The target is a MarR family winged helix-turn-helix transcriptional regulator from Phenylobacterium sp., or possibly one domain of it: MRARSSLLRALMEFHALHPGVTLHQVIAFLHVAEGEGQAVCDIAAATRFTQSTASRSLRANGPPDSDWAAMPALGLLEAYLAEWDGRSHQIFLSEKGRALCDVLDRIAGEARLLRPPGRRMSRAADAH

The starting binder is a 112-residue nanobody: EVQLVESGGGLVQAGGSLRLSCVASGISIKYHILAWYRQPPGNERDWVATIGSIGTNYADSVKGRFTVSRDNAKNTLYLQMNSLEPEDTATYYCWDFNNLIWGQGTLVTVSS

Computed backbone of the complex, before any changes:
């Protein structure tokens, strides 16, 4: 049985959430997944996004009913005001975001290649 | 052996509702990306809806009228079709993106 590659399936999970999801939004989400509690400026520095792009990309992952969120408001991240200045948001995974991380980790753990080694030997017989 | 079997098709009057089922066997559909497609008579197969592990999306022509869902315990994909119109007449197929397999199809006919 031909199985889809891990990378393609992972990206299709984001697409199934919202067809208009952007690469900036995916990257911002994944950075938070690797280190929760970062501020927007930390994410901007890590991604090399501009401050405004990082802010917009993070807010696009926000809860649909939140004043912080921007469209499409995927619900994968939550923001809380920092205790030290009451202005800076610290960004965390939501429950939905953690569920997506579990799915993505499972997919990645299957380690299915984009170009499996056996494909070249059977290329002439495999029309697709 | 992996199979997808659609059911629930039939004849329905415009404005009516119908629920299609797609039962999978030989695999678990948990964590699979699944979709519904439809083939109107004499036309190509068109995408209808996709369901991933935590999200869904729909073709513009069915958005707001159709709802895709799954029941992992029953290993079944569903398509709830409301406010049906004659242009929804087609053979409906389920598709498993992860295994690259189609179901056999179930015919839906919407009369005016």
């Amino acid at each position: 049985m031909r199985a889809r590659s891990s990378l393609l399936r992972a990206l299709m999970e984001f697409h199934a959430l919202h067809p208009g999801v952007t690469l900036h939004q995916v990257i911002a989400f994944l950075h938070v997944a690797e280190g929760e509690g970062q501020a927007v400026c930390d994410i901007a520095a890590a991604t090399r996004f501009t401050q405004s792009t990082a802010s917009r990309s993070l807010r696009a992952n926000g809860p649909p009913d939140s004043d912080w969120a921007a469209m499409p408001a995927l619900g994968l991240l939550e923001a809380y005001l920092a205790e030290w200045d009451g202005r800076s948001h610290q960004i965390f995974l939501s429950e939905k975001g953690r569920a997506l991380c579990d799915v993505l980790d499972r997919i990645a753990g299957e380690a299915r290649l984009l170009r499996p080694p056996g494909r070249r030997m059977s290329r002439a017989a495999d029309a697709h | 052996e992996v199979q997808l079997v659609e059911s629930g098709g039939g004849l329905v009057q415009a404005g009516g509702s119908l629920r299609l089922s797609c039962v999978a066997s030989g695999i678990s559909i948990k964590y699979h990306i699944l979709a519904w497609y439809r083939q109107p008579p004499g036309n190509e197969r068109d995408w209808v809806a996709t369901i991933g592990s935590i999200g869904t999306n729909y073709a513009d022509s069915v958005k707001g009228r159709f709802t895709v869902s799954r029941d992992n315990a029953k290993n079944t994909l569903y398509l709830q079709m409301n406010s049906l119109e004659p242009e929804d007449t087609a053979t409906y197929y389920c598709w498993d993106f992860n295994n690259l397999i189609w179901g056999q199809g179930t015919l839906v006919t919407v009369s005016s």

The site spans the target's N-terminal tail (M1, R4), the helix from L8 to L17, the loop at P19, and a helical stretch from K96 to R106. All complexes here are modeled, and all outcomes are predicted rather than measured.

Numbering is sequential along each chain, not by an antibody scheme. Swaps are always in the binder, and the residues they touch belong to the target. Each mutant is compared with the parent, the best design so far.

What does I33F/G55M/N57I/L100T do? Binder I33 rests on target M12 and E13, G55 grazes A16 and L17, N57 meets P19, and the binder's L100 lies against R4.

Prediction: The mutant is far less likely to bind, by the model, and has no reliable pose. The starting design remains the parent, and no single swap can be blamed.

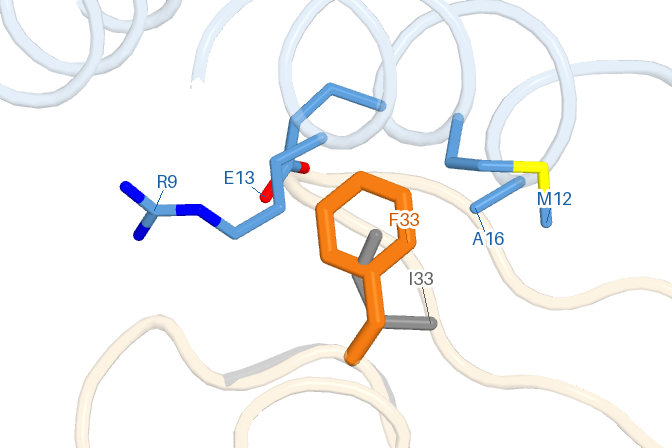
I33F overlaid on the parent's pose near target R9, M12, E13 and A16, with the old side chain gray, the new one orange and target residues blue. Dashes in these pictures mark polar contacts in a single prediction; some don't hold up in repeat predictions, and the text doesn't count them.

How about I33L/G52A/S53H? I33 touches target M12 and E13, G52 brushes E13 and A16, and S53 hydrogen-bonds to E13 while packing on V103.

Prediction: Predicted binding is much weaker, and the parent stays. The pose is uncertain, though histidine may be too large for serine's place between two helices.

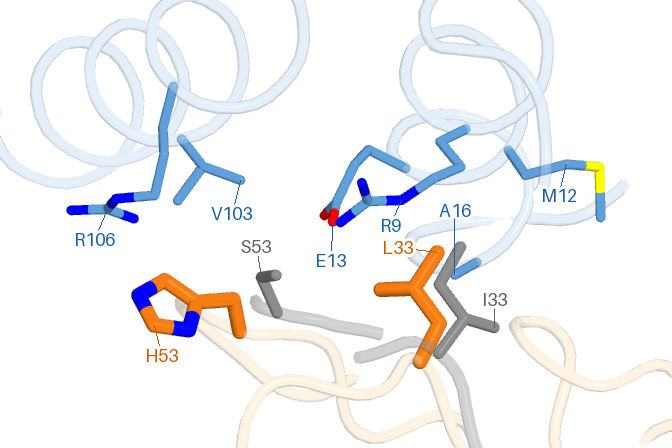
I33L and S53H near target M12, E13 and V103.

What follows from I33M/N57Q/F97Y/N98D? I33 sits on target M12 and E13, N57 on P19, and F97 on R4, L8 and M12. N98 only skims R2, R4 and R9.

Prediction: The predicted effect is positive, and this mutant becomes the parent. M33 packs on target R9 and M12, and the longer Q57 hydrogen-bonds to the backbone of A16 and L17. Y97 and D98 make backbone hydrogen bonds with R4, D98 forms a salt bridge with R9, and binder Y31 gains a backbone bond to R9. Pairing charges and satisfying backbone groups probably both help, but the swaps share the credit.

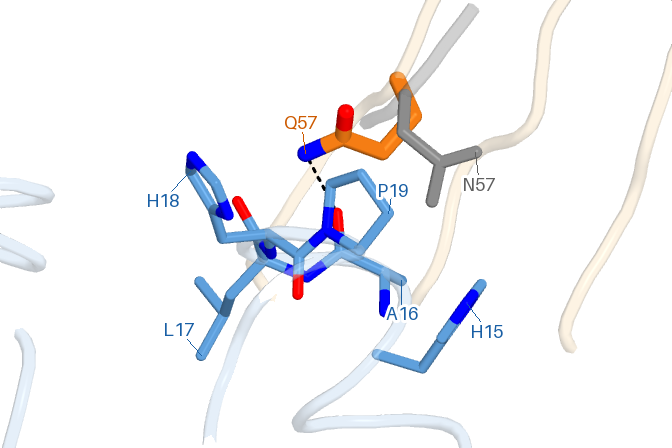
N57Q beside target A16, L17 and P19.

How does D98E/N99T/L100H compare? D98 holds target R9 and the R4 backbone, N99 touches M1, and binder L100 leans on R4.

Prediction: The swaps are predicted to destabilize the complex and are dropped. E98 keeps the salt bridge but loses the backbone bond, T99 leaves M1, and H100 adds a hydrogen bond to R4. Keeping the charge at 98 may not suffice if the fit along the tail changes.

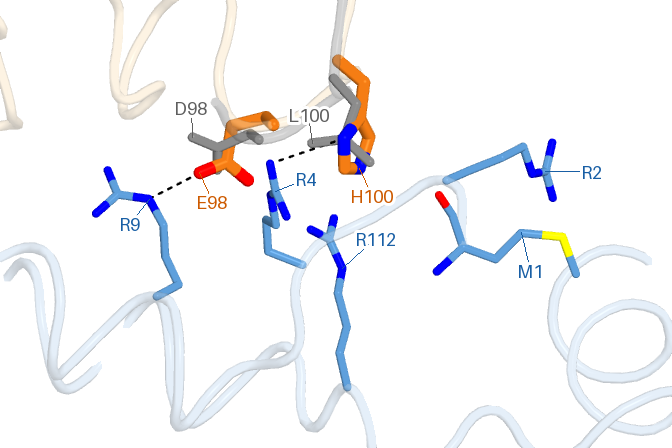
D98E and L100H near target R2, R4 and R9.

What happens with Y31D/G52F/D98W? Y31 packs on target R106 and bonds to R9 through its backbone, G52 lies lightly against E13 and A16, and D98 pairs with R9.

Prediction: Predicted binding is weaker, so the parent stands. D31 pairs with target R106, F52 packs on A16 and L17, and W98 covers R9, M12 and E13. But the R9 salt bridge is gone, and binder Q57 loses its hold on L17 and P19. The added bulk may displace useful contacts.

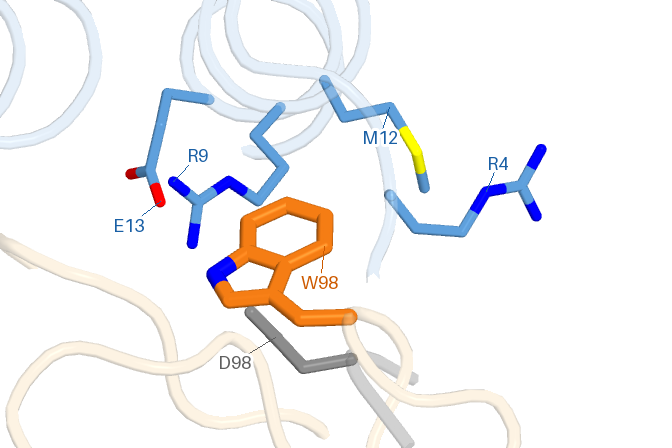
D98W among target R4, R9, M12 and E13.

Where does G55R/Y97S/N99E/L100F lead? G55 is just within reach of target A16 and L17, Y97 rests on R4 and M12, N99 on M1, and binder L100 on R4.

Prediction: The predicted effect is strongly negative, with no settled pose, and nothing is kept. Serine cannot fill the space of a ring, which could be part of the cost.

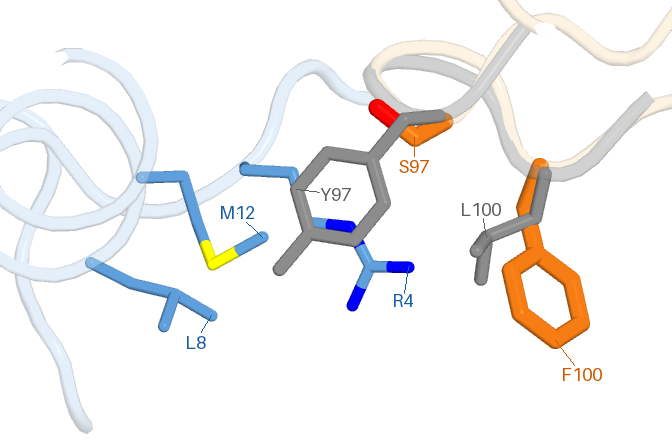
Y97S and L100F overlaid on the parent's pose, with target R4, L8 and M12.

And Y31N/M33F/T56V? Y31 contacts target R9 and R106, M33 lies on R9 and M12, and T56 hardly reaches A16.

Prediction: By the model, this mutant is less likely to bind, and it is set aside. F33 extends to target A16 and V56 bonds backbone to backbone with it, while N31 keeps the R9 bond but loses R106. Losing a ring against that arginine may outweigh the gains.

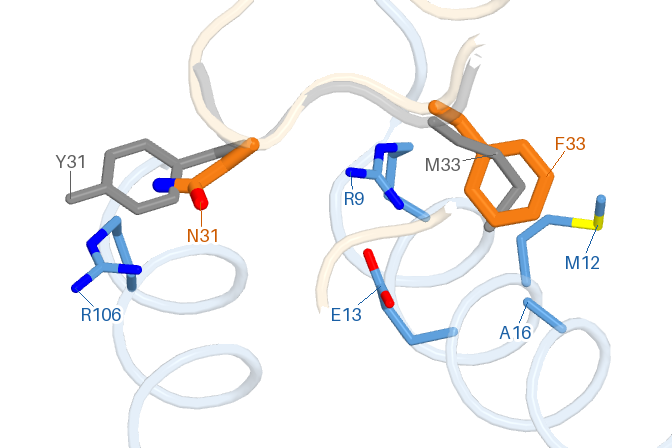
M33F and Y31N with target R9, M12, A16 and R106.

What comes of G55V/D98Y/L100A? G55 skirts target A16 and L17, D98 grips R9 and the R4 backbone, and binder L100 packs on R4.

Prediction: The complex is predicted to be greatly destabilized, and the parent is retained. The model cannot place this mutant with confidence. Removing the acid at 98 may hurt, as may replacing G55, since glycine allows tight loop turns that other residues resist.

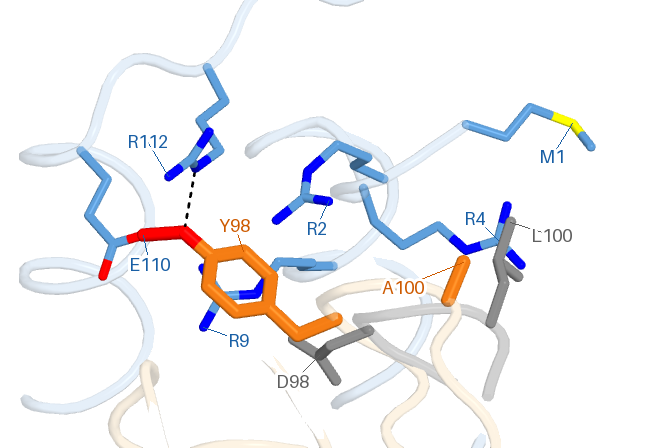
D98Y and L100A near target R2, R4 and R9.

How does Y31V/D98E/I101L fare? Y31 meets target R9 and R106, D98 meets R4 and R9, and I101 touches M1.

Prediction: Predicted binding is far weaker, and the swaps are discarded. No dependable pose explains why, although earlier mutants with D98E or without a ring at 31 also lost ground.

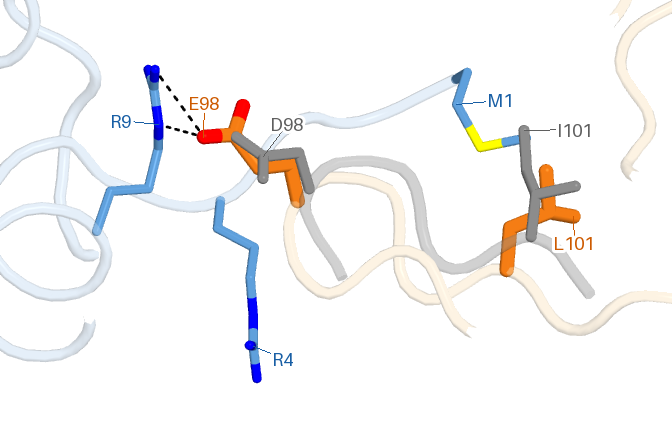
D98E and I101L beside target M1, R4 and R9.

What is the effect of G52A/I54L/Y97F? G52 grazes target E13 and A16, I54 nestles among target L17, K96, A99 and L100, and Y97 contacts R4 and M12.

Prediction: Predicted binding is about the same, and the parent stays. A52 remains a marginal contact, and L54 packs on just A99 and L100 of the target. F97 keeps the backbone bond to R4 and packs on R4, L8, R9 and M12, suggesting that the ring matters more than its hydroxyl.

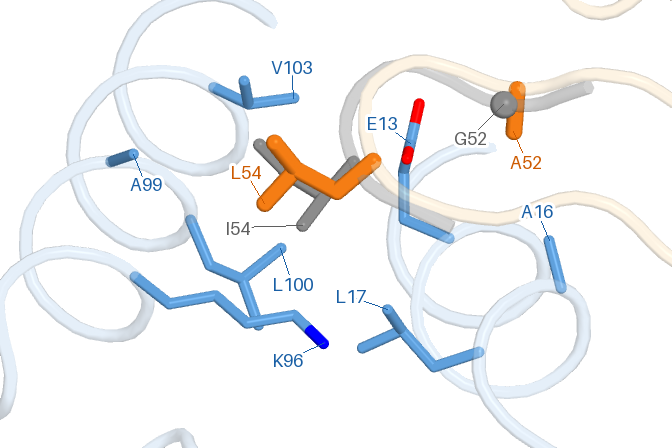
I54L and G52A near target A16, L17, A99 and L100.

What about M33Q/G52Y/Y97L? M33 and Y97 both press on target M12, and on R9 and R4 respectively, while G52 sits near E13 and A16.

Prediction: The model finds binding much less likely and offers no firm pose, so the parent carries on. A polar residue at 33 and no ring at 97 could leave target M12 poorly covered.

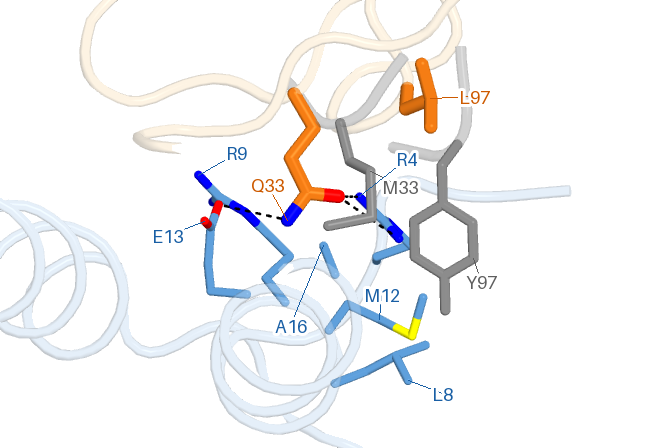
M33Q and Y97L around target R4, R9 and M12.

How does the complex respond to Y31D/I54Y/Q57S? Y31 lies on target R106, I54 sits in the patch around target L100, and Q57 bonds to the backbone of A16 and L17.

Prediction: The predicted effect is sharply negative, and the parent is unchanged. With the pose unresolved, causes are guesses: serine may fall short of that backbone, and tyrosine may overfill the patch.

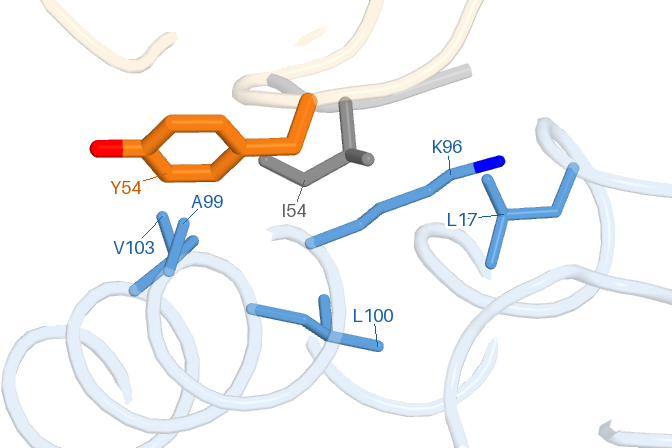
I54Y with target L17, K96, A99 and L100.

What does Y31H/S53V/I54L bring? Y31 contacts target R9 and R106, S53 bonds to E13 through both side chain and backbone, and I54 touches target L17, K96, A99 and L100.

Prediction: These swaps are predicted to stabilize the complex, giving a new parent. H31 preserves tyrosine's contacts. V53 gives up the side-chain bond but keeps the backbone one and packs on target E13 and V103, and binder M33 now reaches E13. L54 rests on target A99 and L100. Since I54L also appeared in a neutral mutant, the gain may come from 31 or 53, perhaps through better nonpolar packing by valine.

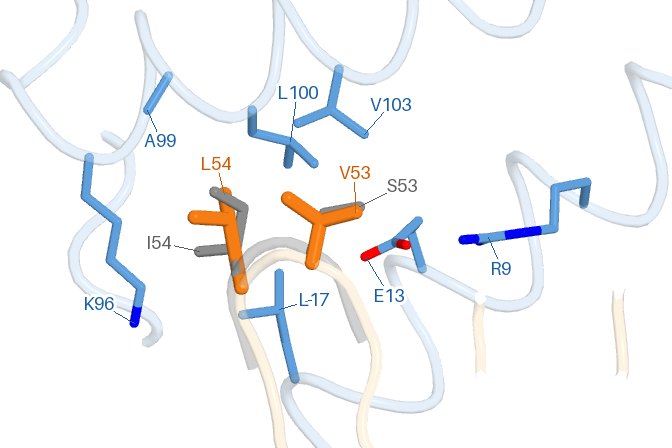
I54L and S53V near target E13, A99, L100 and V103.

What results from H32D/L54W/G55Y? H32 only brushes target R9, L54 packs on target A99 and L100, and G55 edges A16 and L17.

Prediction: Predicted binding is much weaker, with no trustworthy pose, and the swaps are dropped. Adjacent large rings could crowd the loop where it meets the helices.

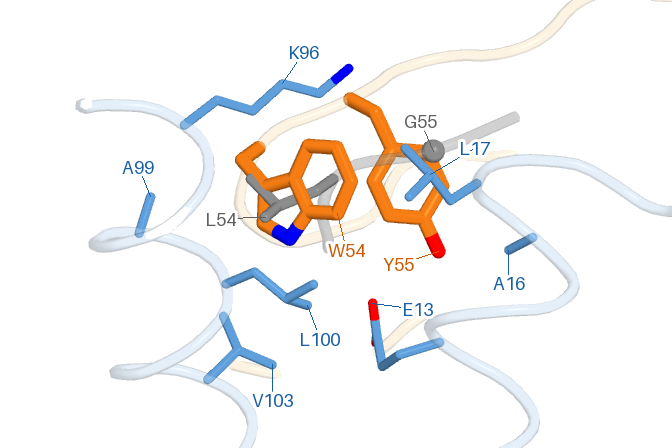
L54W and G55Y near target A16, L17, A99 and L100.

How does H31N/Q57F/Y97Q/L100Q do? H31 lies on target R106, Q57 bonds to the A16 and L17 backbone, Y97 covers R4, R9 and M12, and binder L100 touches R4.

Prediction: This mutant is far less likely to bind, by the model, and the parent holds. Its placement is uncertain, but it removes the rings at 31 and 97, and phenylalanine cannot donate glutamine's hydrogen bonds.

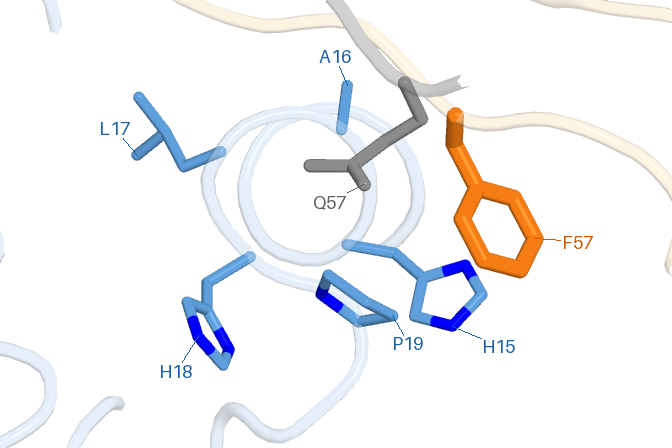
Q57F beside target A16, L17 and P19.

What changes with S28T/H32D/L100D? S28 has no lasting target contact, H32 is at the fringe of R9, and binder L100 packs on R4.

Prediction: Predicted binding is stronger, and this mutant takes over as parent. D32 forms a salt bridge with target R2 and D100 with R4, while T28 stays out of contact. Matching the tail's positive charge is the likely reason. H32D also appeared with L54W/G55Y, which suggests those swaps caused that earlier loss.

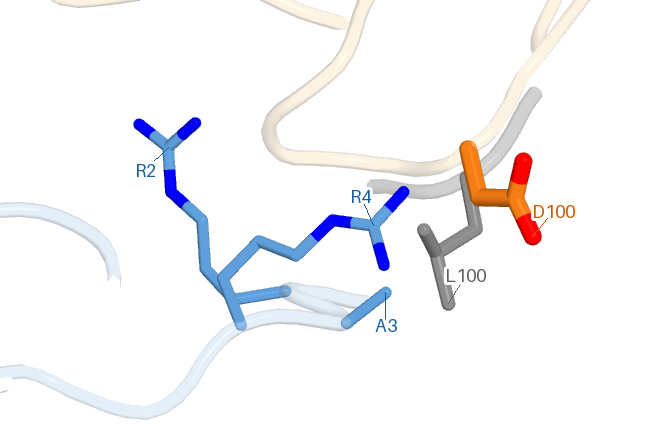
L100D near target R2, A3 and R4.

What would G52E/Y97Q/N99T do? G52 is close to target E13 and A16, Y97 spans R4, R9 and M12, and N99 meets M1.

Prediction: The swaps are predicted to destabilize the complex severely and are not kept. No clear pose emerges, but an acid at 52 could repel target E13, and 97 again lacks its ring.

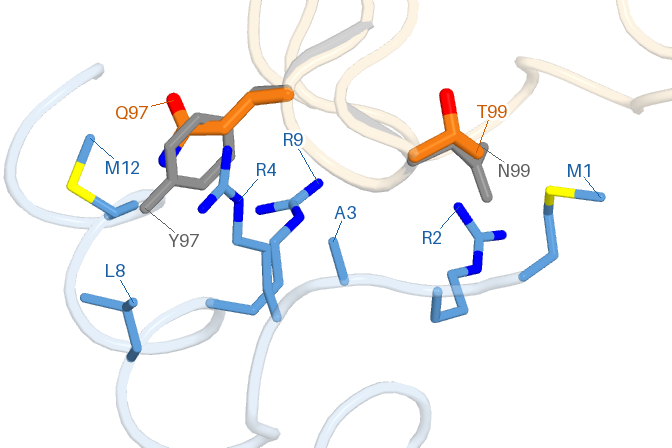
Y97Q and N99T overlaid on the parent's pose, with target M1, R4, R9 and M12.

And how about D32P/G52W/G55E/D100E? D32 and D100 pair with target R2 and R4, while G52 and G55 lightly touch the helix around A16.

Prediction: The predicted effect is heavily negative, the pose is indeterminate, and the parent remains. Proline cannot form a salt bridge, and replacing both glycines may strain or crowd their loop.

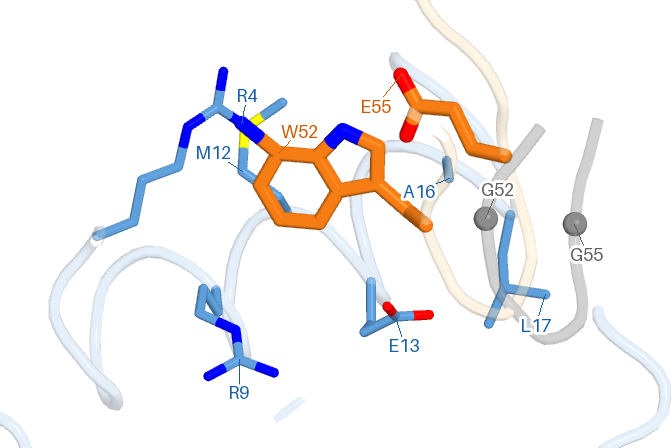
G52W and G55E near target E13, A16 and L17.

The best design overall combines I33M/N57Q/F97Y/N98D, Y31H/S53V/I54L and S28T/H32D/L100D. Its predicted binding is far stronger than the start's, and its interface is confidently modeled: EVQLVESGGGLVQAGGSLRLSCVASGITIKHDMLAWYRQPPGNERDWVATIGVLGTQYADSVKGRFTVSRDNAKNTLYLQMNSLEPEDTATYYCWDYDNDIWGQGTLVTVSS

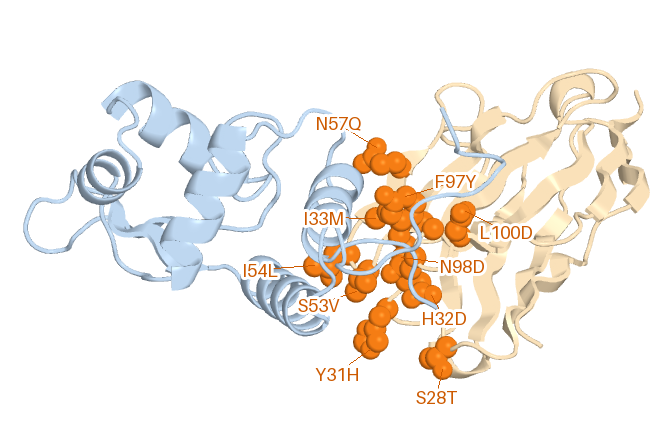
The final complex, with the target pale blue, the binder pale orange and side chains changed from the start as orange spheres.

The predictions favor aspartates facing this target's arginines: in the final model, binder D32 pairs with R2, D98 with R2 and R9, and D100 with R4. Around target M12 they favor a flexible methionine at binder position 33 and an aromatic ring at 97. Against the later helix, they favor histidine or tyrosine at 31 on R106, valine at 53 on V103, and leucine or isoleucine at 54 on target A99 and L100. Glutamine at 57 reaches the backbone of target A16 and L17, and asparagine at 99 rests on M1.

The predictions disfavor replacing binder G55, going larger than alanine at 52, putting a ring at 54, removing the ring at 31 or 97, and lengthening the acid at 98 or 100. Because the swaps always come in groups, these preferences are inferences from recurring patterns.